The target is a bacterial 1-acyl-sn-glycerol-3-phosphate acyltransferase, an enzyme that makes phosphatidic acid, a precursor of membrane phospholipids. The site is a mostly helical surface where positively charged arginines lie alongside nonpolar side chains. The binder is a nanobody of 126 residues.

Target sequence: MSYREMPLHYHFFHVITRPLFKTLFKFKIYGAENVPQKGGVMLMINHVSYLDPIFIGAAVKRNLHYMARSTLFKKGFIDRFLRSLNAFPVHLGSADRSAIRNALKLLDEGKLLLVFPEGTRSRDGSLGKAQDGVGFMAHRTNACVIPVFLDGTYKAMPRNSKMIKPTRITVSFGKPIDMSIYRNSEATRETYSKIGEDIMSGIAKLKAEREAYKKGRYVME

Starting nanobody: QVQLVESGGGLVQAGGSLRLSCAASGRTFSDYIMGWFRQAPGKEREIVGAISRDGDITYYADSVRGRVTISRDYAQNTVYLQMNSLKPEDTAVYYCAALNDDFDEFAGVDLFYDYWGQGTQVTVSS

A model of the two together, with the target as the first chain:
């Protein structure tokens, strides 16, 4: 990965955040070699905190693009700030065709896209079901699909606190999901649901490995 | 916001023709892309074709290209699917669907259609 492929402000982000996160959160990254250095990539991550995109952005050496709730894109500084971090809006309620259209364009352009397959933050830390739109995007594109498990961000910034607490945060990048078995599958809701199940199983495996490590029953590599 | 009712299904001999109708009620018919989908027994629902809001752009699946025509009648708020040279493989329940968006690559994807009819059975005997 060459830093010359990143905008200058993203390079600056890494220079500042990596030592800060290592100091404050004992931030550890596992499986970073599983993320391709170029081409379209979908990072499929559990979502438990507003901090999640910041830590993933610090963990990867590529420009990270992600969807954020449209209500966060207020006119003025906040809108420009979010867009400077490569966030783009998604509308709640119905399937957001505009957000999906933009995501597919970014993947075709060879960009790295952060995806929360559950669509919402977990209320209890458990893994939910993937939304069918995530399976549609994965089926429609030739992008590499990588499960990711981020541990500790909820403890670092609980919902009822405006303060960020020092706590251990880890990110685990799994091996790519095997999309070849879906390459000739029909473009149907059942296919999208099955892809979603494979994605969530990949995340669940990483979560189980992390939980086993905490109990002294697993070695993180 | 829109209700869709299909009609015109039935039994037809192979090589025959059939015209399906989809009557739209409720909100403004002209705001919608209209699509026809079908589901054969034991198979997943698939696109047959779609027509733009203005009727100027149509899309047809490769399996039916050249054999079907989609048209719409704004005075009657109705979309038609004319099927010719029918084959036993065309046996399915046919659904009409509506999508309030621009005509693009998503016009063939059932995930994005908001409103659906209950379907009409088409049976093609050999």
């Amino acid at each position: 990965m060459s830093y010359r492929e990143m905008p200058l402000h993203y390079h600056f982000f890494h220079v500042i955040t990596r030592p800060l996160f290592k100091t404050l959160f004992k931030f550890k990254i596992y499986g970073a070699e599983n993320v391709p250095q170029k081409g379209g990539v979908m990072l499929m991550i559990n979502h438990v905190s507003y901090l999640d995109p910041i830590f993933i952005g610090a963990a990867v050496k590529r420009n990270l693009h992600y969807m954020a709730r449209s209500t966060l894109f207020k006119k003025g500084f906040i809108d420009r700030f979010l867009r400077s971090l490569n966030a783009f809006p998604v509308h709640l309620g119905s399937a957001d065709r505009s957000a999906i259209r933009n995501a597919l364009k970014l993947l075709d352009e060879g960009k790295l896209l952060l995806v929360f397959p559950e669509g919402t933050r977990s209320r209890d830390g458990s893994l939910g079901k993937a939304q069918d739109g995530v399976g549609f995007m994965a089926h429609r594109t030739n992008a590499c699909v990588i499960p990711v498990f981020l541990d500790g961000t909820y403890k670092a910034m609980p919902r009822n606190s405006k303060m960020i607490k020092p706590t251990r945060i880890t990110v685990s990048f799994g091996k790519p999901i095997d999309m070849s078995i879906y390459r000739n599958s029909e473009a149907t809701r059942e296919t999208y649901s099955k892809i979603g199940e494979d994605i969530m199983s990949g995340i669940a495996k990483l979560k189980a490995e992390r939980e086993a490590y905490k109990k002294g029953r697993y070695v993180m590599e | 916001q829109v209700q869709l009712v299909e009609s015109g299904g039935g039994l037809v001999q192979a090589g025959g023709s059939l015209r399906l109708s989809c009557a739209a009620s409720g909100r403004t018919f002209s705001d919608y892309i209209m699509g026809w989908f079908r589901q054969a027994p034991g198979k997943e629902r698939e696109i047959v074709g779609a027509i733009s809001r203005d009727g100027d752009i149509t899309y047809y699946a490769d399996s039916v290209r050249g054999r079907v025509t989609i048209s719409r009648d704004y005075a009657q708020n109705t979309v038609y699917l004319q099927m010719n040279s029918l084959k036993p493989e065309d046996t399915a329940v046919y659904y009409c669907a509506a999508l309030n968006d621009d005509f693009d690559e998503f016009a063939g994807v059932d995930l994005f259609y908001d409103y659906w009819g209950q379907g009409t059975q088409v049976t093609v005997s050999s």

Residues are numbered sequentially along each chain, with no antibody numbering scheme. Every structure and outcome here is computed rather than measured, so a change in binding reflects how a prediction rates that mutant's interface.

At the start, the nanobody meets the target mainly through its third binding loop, CDR3. Acidic residues in this loop pair with the target's R97, R101 and R189, while nonpolar ones gather around the target's F136. The binder's framework also reaches the target, with its E44 lying against the target's T188 and E190.

Each mutant makes one swap in the binder and is compared with the template, meaning the best design so far. The first template is the starting nanobody.

## Mutant 1: D54G

The binder's D54 lies in CDR2 and has no lasting contact with the target. Is D54G likely to be harmful to binding?

No, it is predicted to be neutral. The glycine makes no lasting contact either, and although the binder's L111 stops resting against the target's R189, that makes little apparent difference. The aspartate probably contributes little to the interface. The template stays as it is.

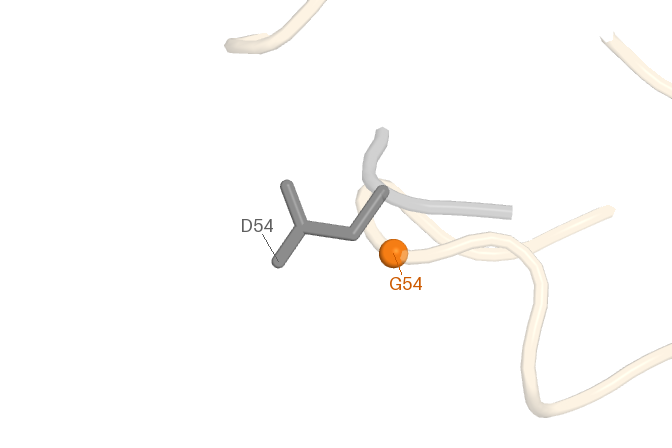
D54G, with the old side chain in gray and the new residue in orange; target residues, blue in these close-ups, are too distant to appear here. Dashes in these pictures mark polar contacts in a single prediction; only those that persist from model to model count as bonds in the text.

## Mutant 2: D101E

The binder's D101, in CDR3, lies against the target's R97 and forms a salt bridge with it. Would D101E leave the nanobody binding any differently from the template?

No, essentially no differently, according to the prediction. Glutamate keeps both the close contact and the salt bridge, while the binder's L111 again loses its side-on contact with the target's R189. The charge is unchanged, and the long, flexible arginine can probably accommodate a partner one carbon longer. The swap is not kept.

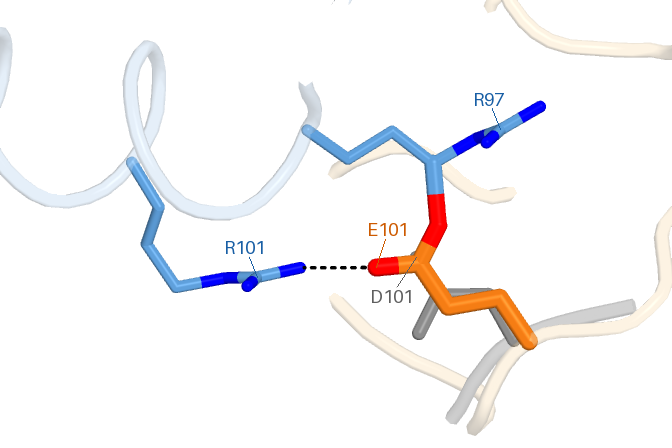
D101E, shown with the target's R97 and R101.

## Mutant 3: F106Q

The binder's F106, in CDR3, nestles among the target's R97, R101, L104 and F136. Good or bad for predicted binding: F106Q?

Bad, by a large margin. The mutant cannot be placed reliably on the target, so there are no new contacts to read. The old ring sits against a leucine, a phenylalanine and two arginines, whose stems offer nonpolar surface too. A polar amide is probably a poor match for those surroundings. The template keeps its phenylalanine.

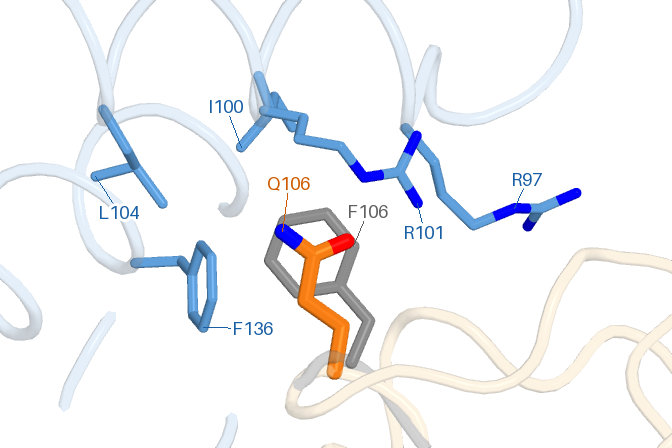
F106Q laid onto the template's pose, with the target's R97, I100, R101, L104 and F136.

## Mutant 4: D110L

The binder's D110, in CDR3, holds the target's R189 through a salt bridge and a backbone hydrogen bond. Does D110L damage the interface?

Yes, predicted binding plainly suffers, and no dependable pose emerges. Leucine is close to aspartate in shape but has no charge, so it cannot form the salt bridge. Losing that link to the arginine is the likely cost, and the swap is dropped.

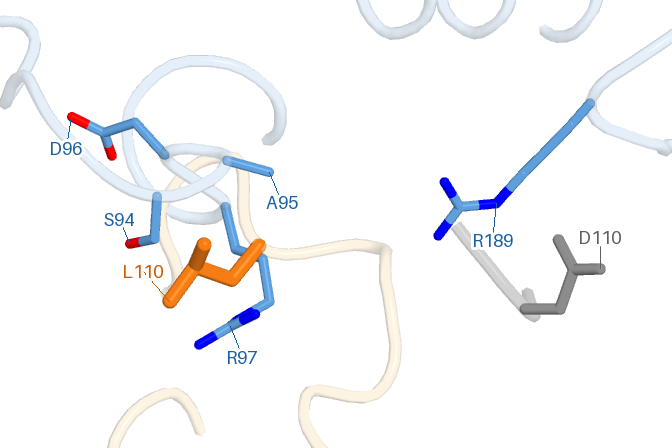
D110L laid onto the template's pose, with the target's S94, A95, D96, R97 and R189.

## Mutant 5: D101S

The template still has D101 in CDR3, salt-bridged to the target's R97. Could D101S give the binder a tighter hold?

No, the predicted hold stays similar. The nanobody takes up a different pose, however, in which its S101 touches the target's G119 and hydrogen-bonds to that residue's backbone. Because the tie involves two different arrangements, it does not show that the salt bridge is dispensable in the original one. The template is unchanged.

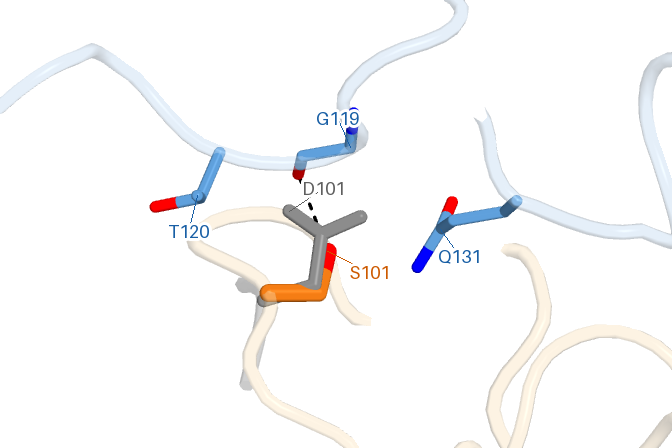
D101S with the old binder laid onto the new pose, near the target's G119, T120 and Q131.

## Mutant 6: D104W

The binder's D104, in CDR3, forms a salt bridge with the target's R101. Is D104W likely to be harmful to binding?

Yes, it is predicted to do clear harm, and the mutant's position on the target becomes uncertain. Tryptophan can stack against arginine in some settings, but here that does not seem to replace the charge pair. The lost charge, the added bulk or both could be responsible. The aspartate stays.

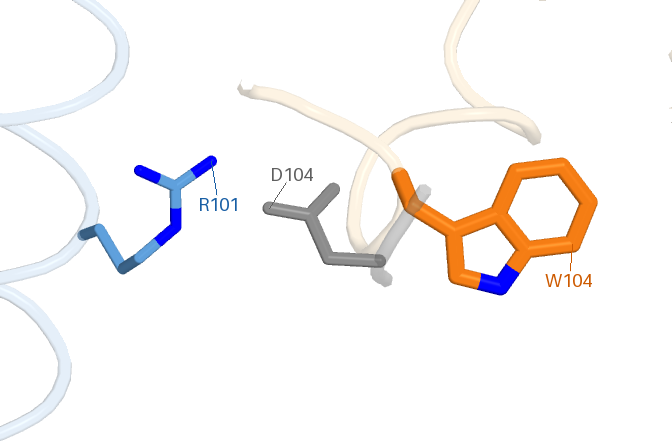
D104W laid onto the template's pose, beside the target's R101.

## Mutant 7: F106L

The binder's F106 still sits among the target's R97, R101, L104 and F136. Would F106L leave the nanobody binding any differently from the template?

Yes, it is predicted to bind far more strongly. Leucine keeps contact with the target's R97, R101 and F136 but no longer reaches its L104. Nearby, the binder's E105 gains a salt bridge to the target's R140, and the binder's L111 lets go of the target's F136.

Taken with F106Q, this suggests that the position needs nonpolar character but not an aromatic ring. The smaller side chain may let the loop settle so that the new salt bridge can form. F106L is carried forward in the new template.

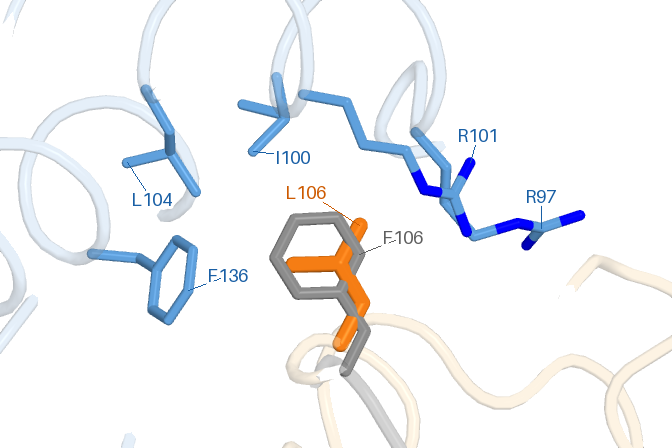
F106L, shown with the target's R97, I100, R101, L104 and F136.

## Mutant 8: G108L

The binder's G108 lies in CDR3 but makes no consistent contact with the target. Good or bad for predicted binding: G108L?

Good, and plainly so. The leucine makes no consistent contact either, so its own contacts do not explain the gain. One possibility is that replacing a flexible glycine steadies the loop in a useful shape. The template now carries F106L+G108L.

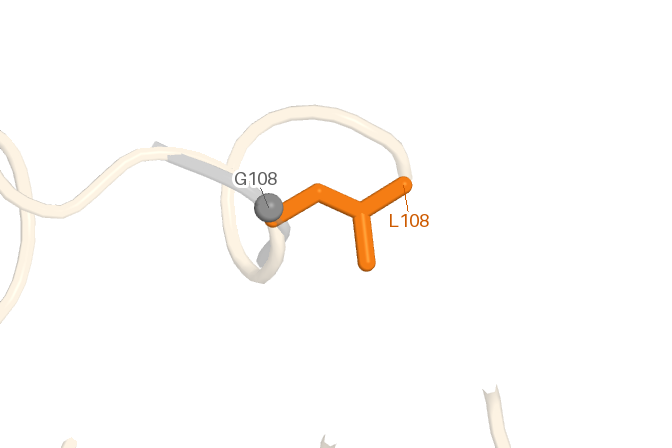
G108L, with no target residue near enough to be drawn.

## Mutant 9: D101Q

In the current template, the binder's D101 lies against the target's R97 and forms salt bridges with both R97 and R101 of the target. Does D101Q damage the interface?

Yes, predicted binding suffers greatly. Glutamine hydrogen-bonds to the same arginines but has no charge to offer them. The binder's L106 also loses a contact with the target's I100 that it makes in this template.

In this pose, neutral hydrogen bonds seem a poor substitute for salt bridges. That fits the earlier mutants, though they came from a different template: glutamate kept the charge and tied, while serine tied in another pose. The swap is dropped.

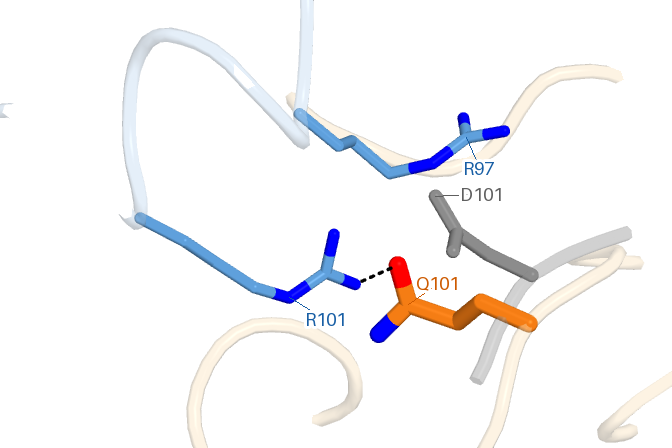
D101Q, shown with the target's R97 and R101.

## Mutant 10: V109L

The binder's V109, in CDR3, rests against the target's F136. Could V109L give the binder a tighter hold?

No, the predicted hold is much looser. Leucine still touches the target's F136 and also reaches its Y192, but the binder's L106 comes away from the target's I100. The longer side chain may nudge the loop out of its best fit, costing more than the added contact returns. Valine stays in the template.

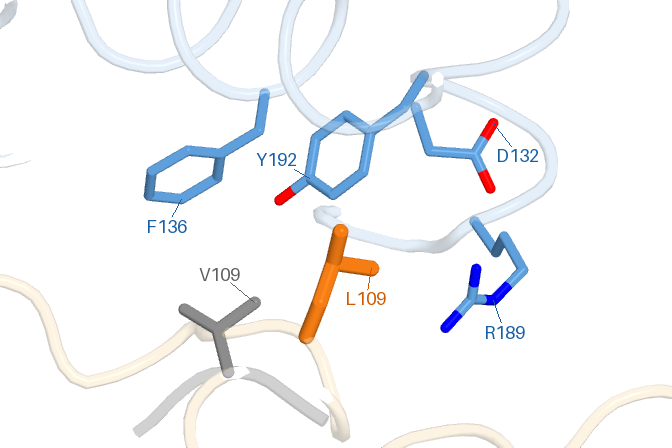
V109L, shown with the target's D132, F136, R189 and Y192.

## Mutant 11: V109F

The same binder valine, V109, still leans on the target's F136. Is V109F likely to be harmful to binding?

Yes, it is predicted to be very harmful. The new ring touches the target's F136 and A187, and the binder's F112 picks up the target's A95. Once more, though, the binder's L106 loses the target's I100. Both larger residues share this loss, which suggests that compact valine suits the space and that extra bulk disturbs its neighbors. The template is unchanged.

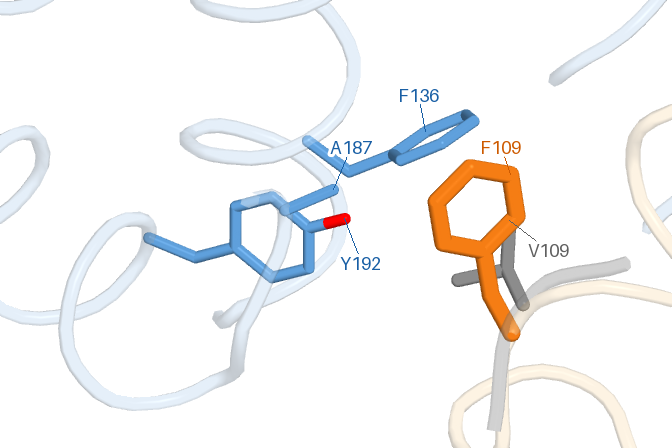
V109F, shown with the target's F136, A187 and Y192.

## Mutant 12: D114H

The binder's D114, near the end of CDR3, forms a salt bridge with the target's R97 in this template. Would D114H leave the nanobody binding any differently?

Yes, it is predicted to bind far more weakly. Histidine makes a hydrogen bond to the target's R97 in place of the salt bridge, the pose shifts, and the binder's F112 loses its backbone hydrogen bond to that arginine. The negative charge probably helps hold the arginine where the rest of the loop can engage it. The swap is not kept.

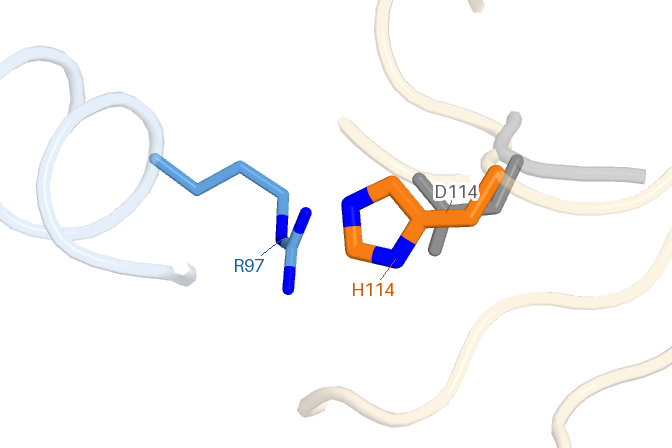
D114H, shown with the target's R97.

## Mutant 13: E105D

The binder's E105, in CDR3, lies along the target's R140 and forms a salt bridge with it. Good or bad for predicted binding: E105D?

Very bad, and the prediction finds no trustworthy placement for the mutant. Aspartate has the same charge but is one carbon shorter, so it may not reach the arginine well. Without a pose this remains an inference, but charge alone seems insufficient here. The template keeps its glutamate.

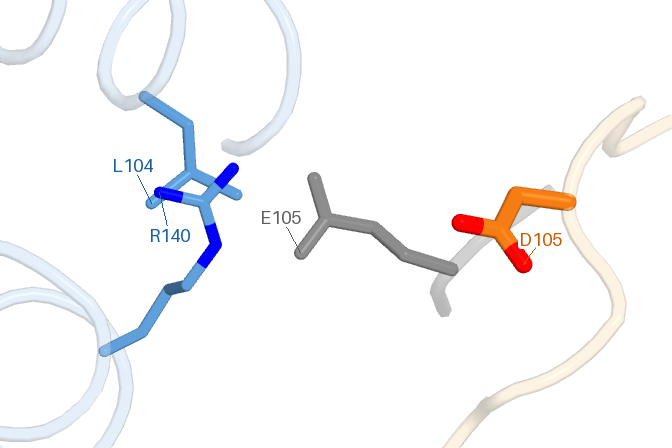
E105D laid onto the template's pose, with the target's L104 and R140.

## Mutant 14: F112L

The binder's F112, in CDR3, fits against the target's R97, I100 and F136 and shares a backbone hydrogen bond with that arginine. Does F112L damage the interface?

Yes, predicted binding suffers heavily, and no reliable pose remains. Leucine is nonpolar too, but it lacks the broad, flat ring that probably spans these target residues. The same substitution helped at binder position 106, so its value depends on the local fit. The swap is dropped.

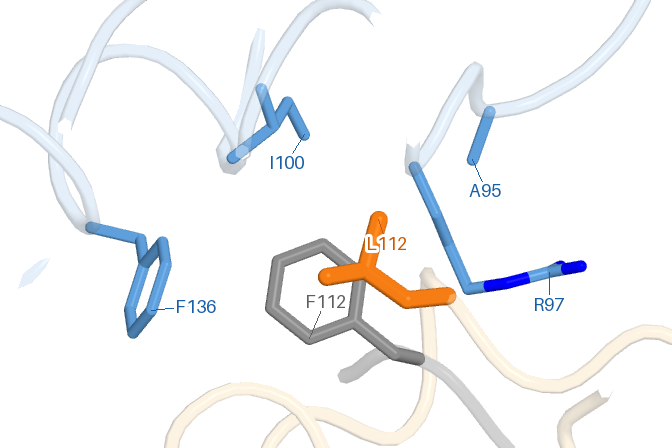
F112L laid onto the template's pose, with the target's A95, R97, I100 and F136.

## Mutant 15: D54S

The binder's D54, in CDR2, still has no lasting contact with the target. Could D54S give the binder a tighter hold?

No, the predicted hold stays similar. Serine forms no lasting contact either. Like glycine before it, it probably matters little because the position lies outside the interface. The template stays as it is.

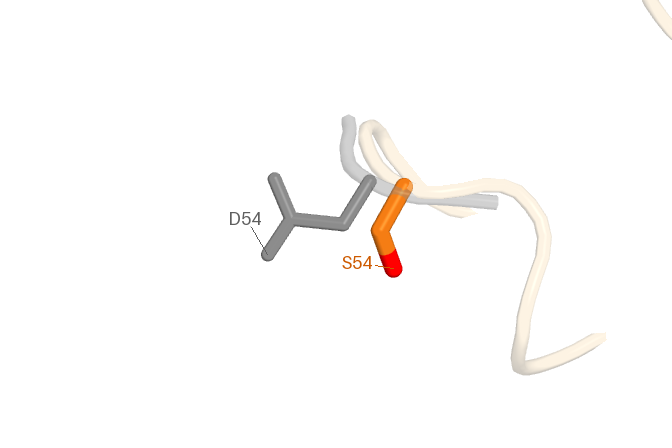
D54S, with no target residue close enough to be drawn.

## What the predictions favor

The best design overall carries F106L+G108L. It is predicted to bind far better than the starting nanobody, though confidence in its modelled interface is only moderate.

Final nanobody: QVQLVESGGGLVQAGGSLRLSCAASGRTFSDYIMGWFRQAPGKEREIVGAISRDGDITYYADSVRGRVTISRDYAQNTVYLQMNSLKPEDTAVYYCAALNDDFDELALVDLFYDYWGQGTQVTVSS

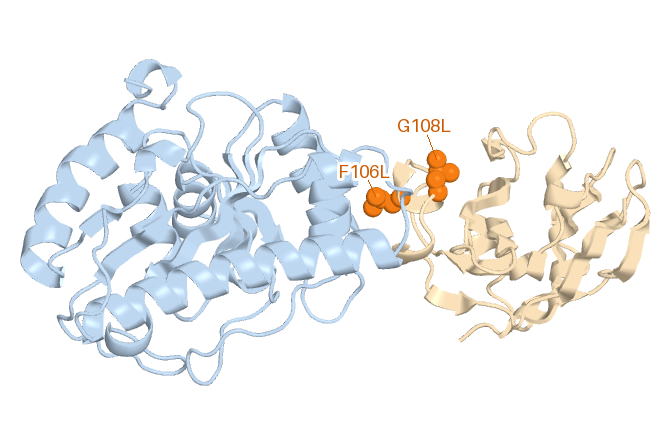
The whole final complex, with the target in pale blue, the binder in pale orange and the side chains changed by F106L+G108L as orange spheres.

The predictions favor a CDR3 that meets the target's arginines with negative charge. The binder's D101 pairs with the target's R97 and R101, its D104 with R101, its D114 with R97, its D110 with R189 and its E105 with R140. Length can matter as well: binder position 105 prefers glutamate to aspartate, whereas position 101 accepted either in the starting design.

Around the target's I100 and F136, the predictions favor nonpolar side chains of particular sizes: leucine at binder position 106, compact valine at 109 and an aromatic ring at 112. Leucine is also preferred over glycine at binder position 108, for reasons its contacts do not reveal, while position 54 is indifferent to the swaps tried.

The changes to avoid, on these predictions, are removing the charges that face the arginines, shortening binder residue 105, putting a polar side chain at 106, enlarging 109 and taking the ring away from 112.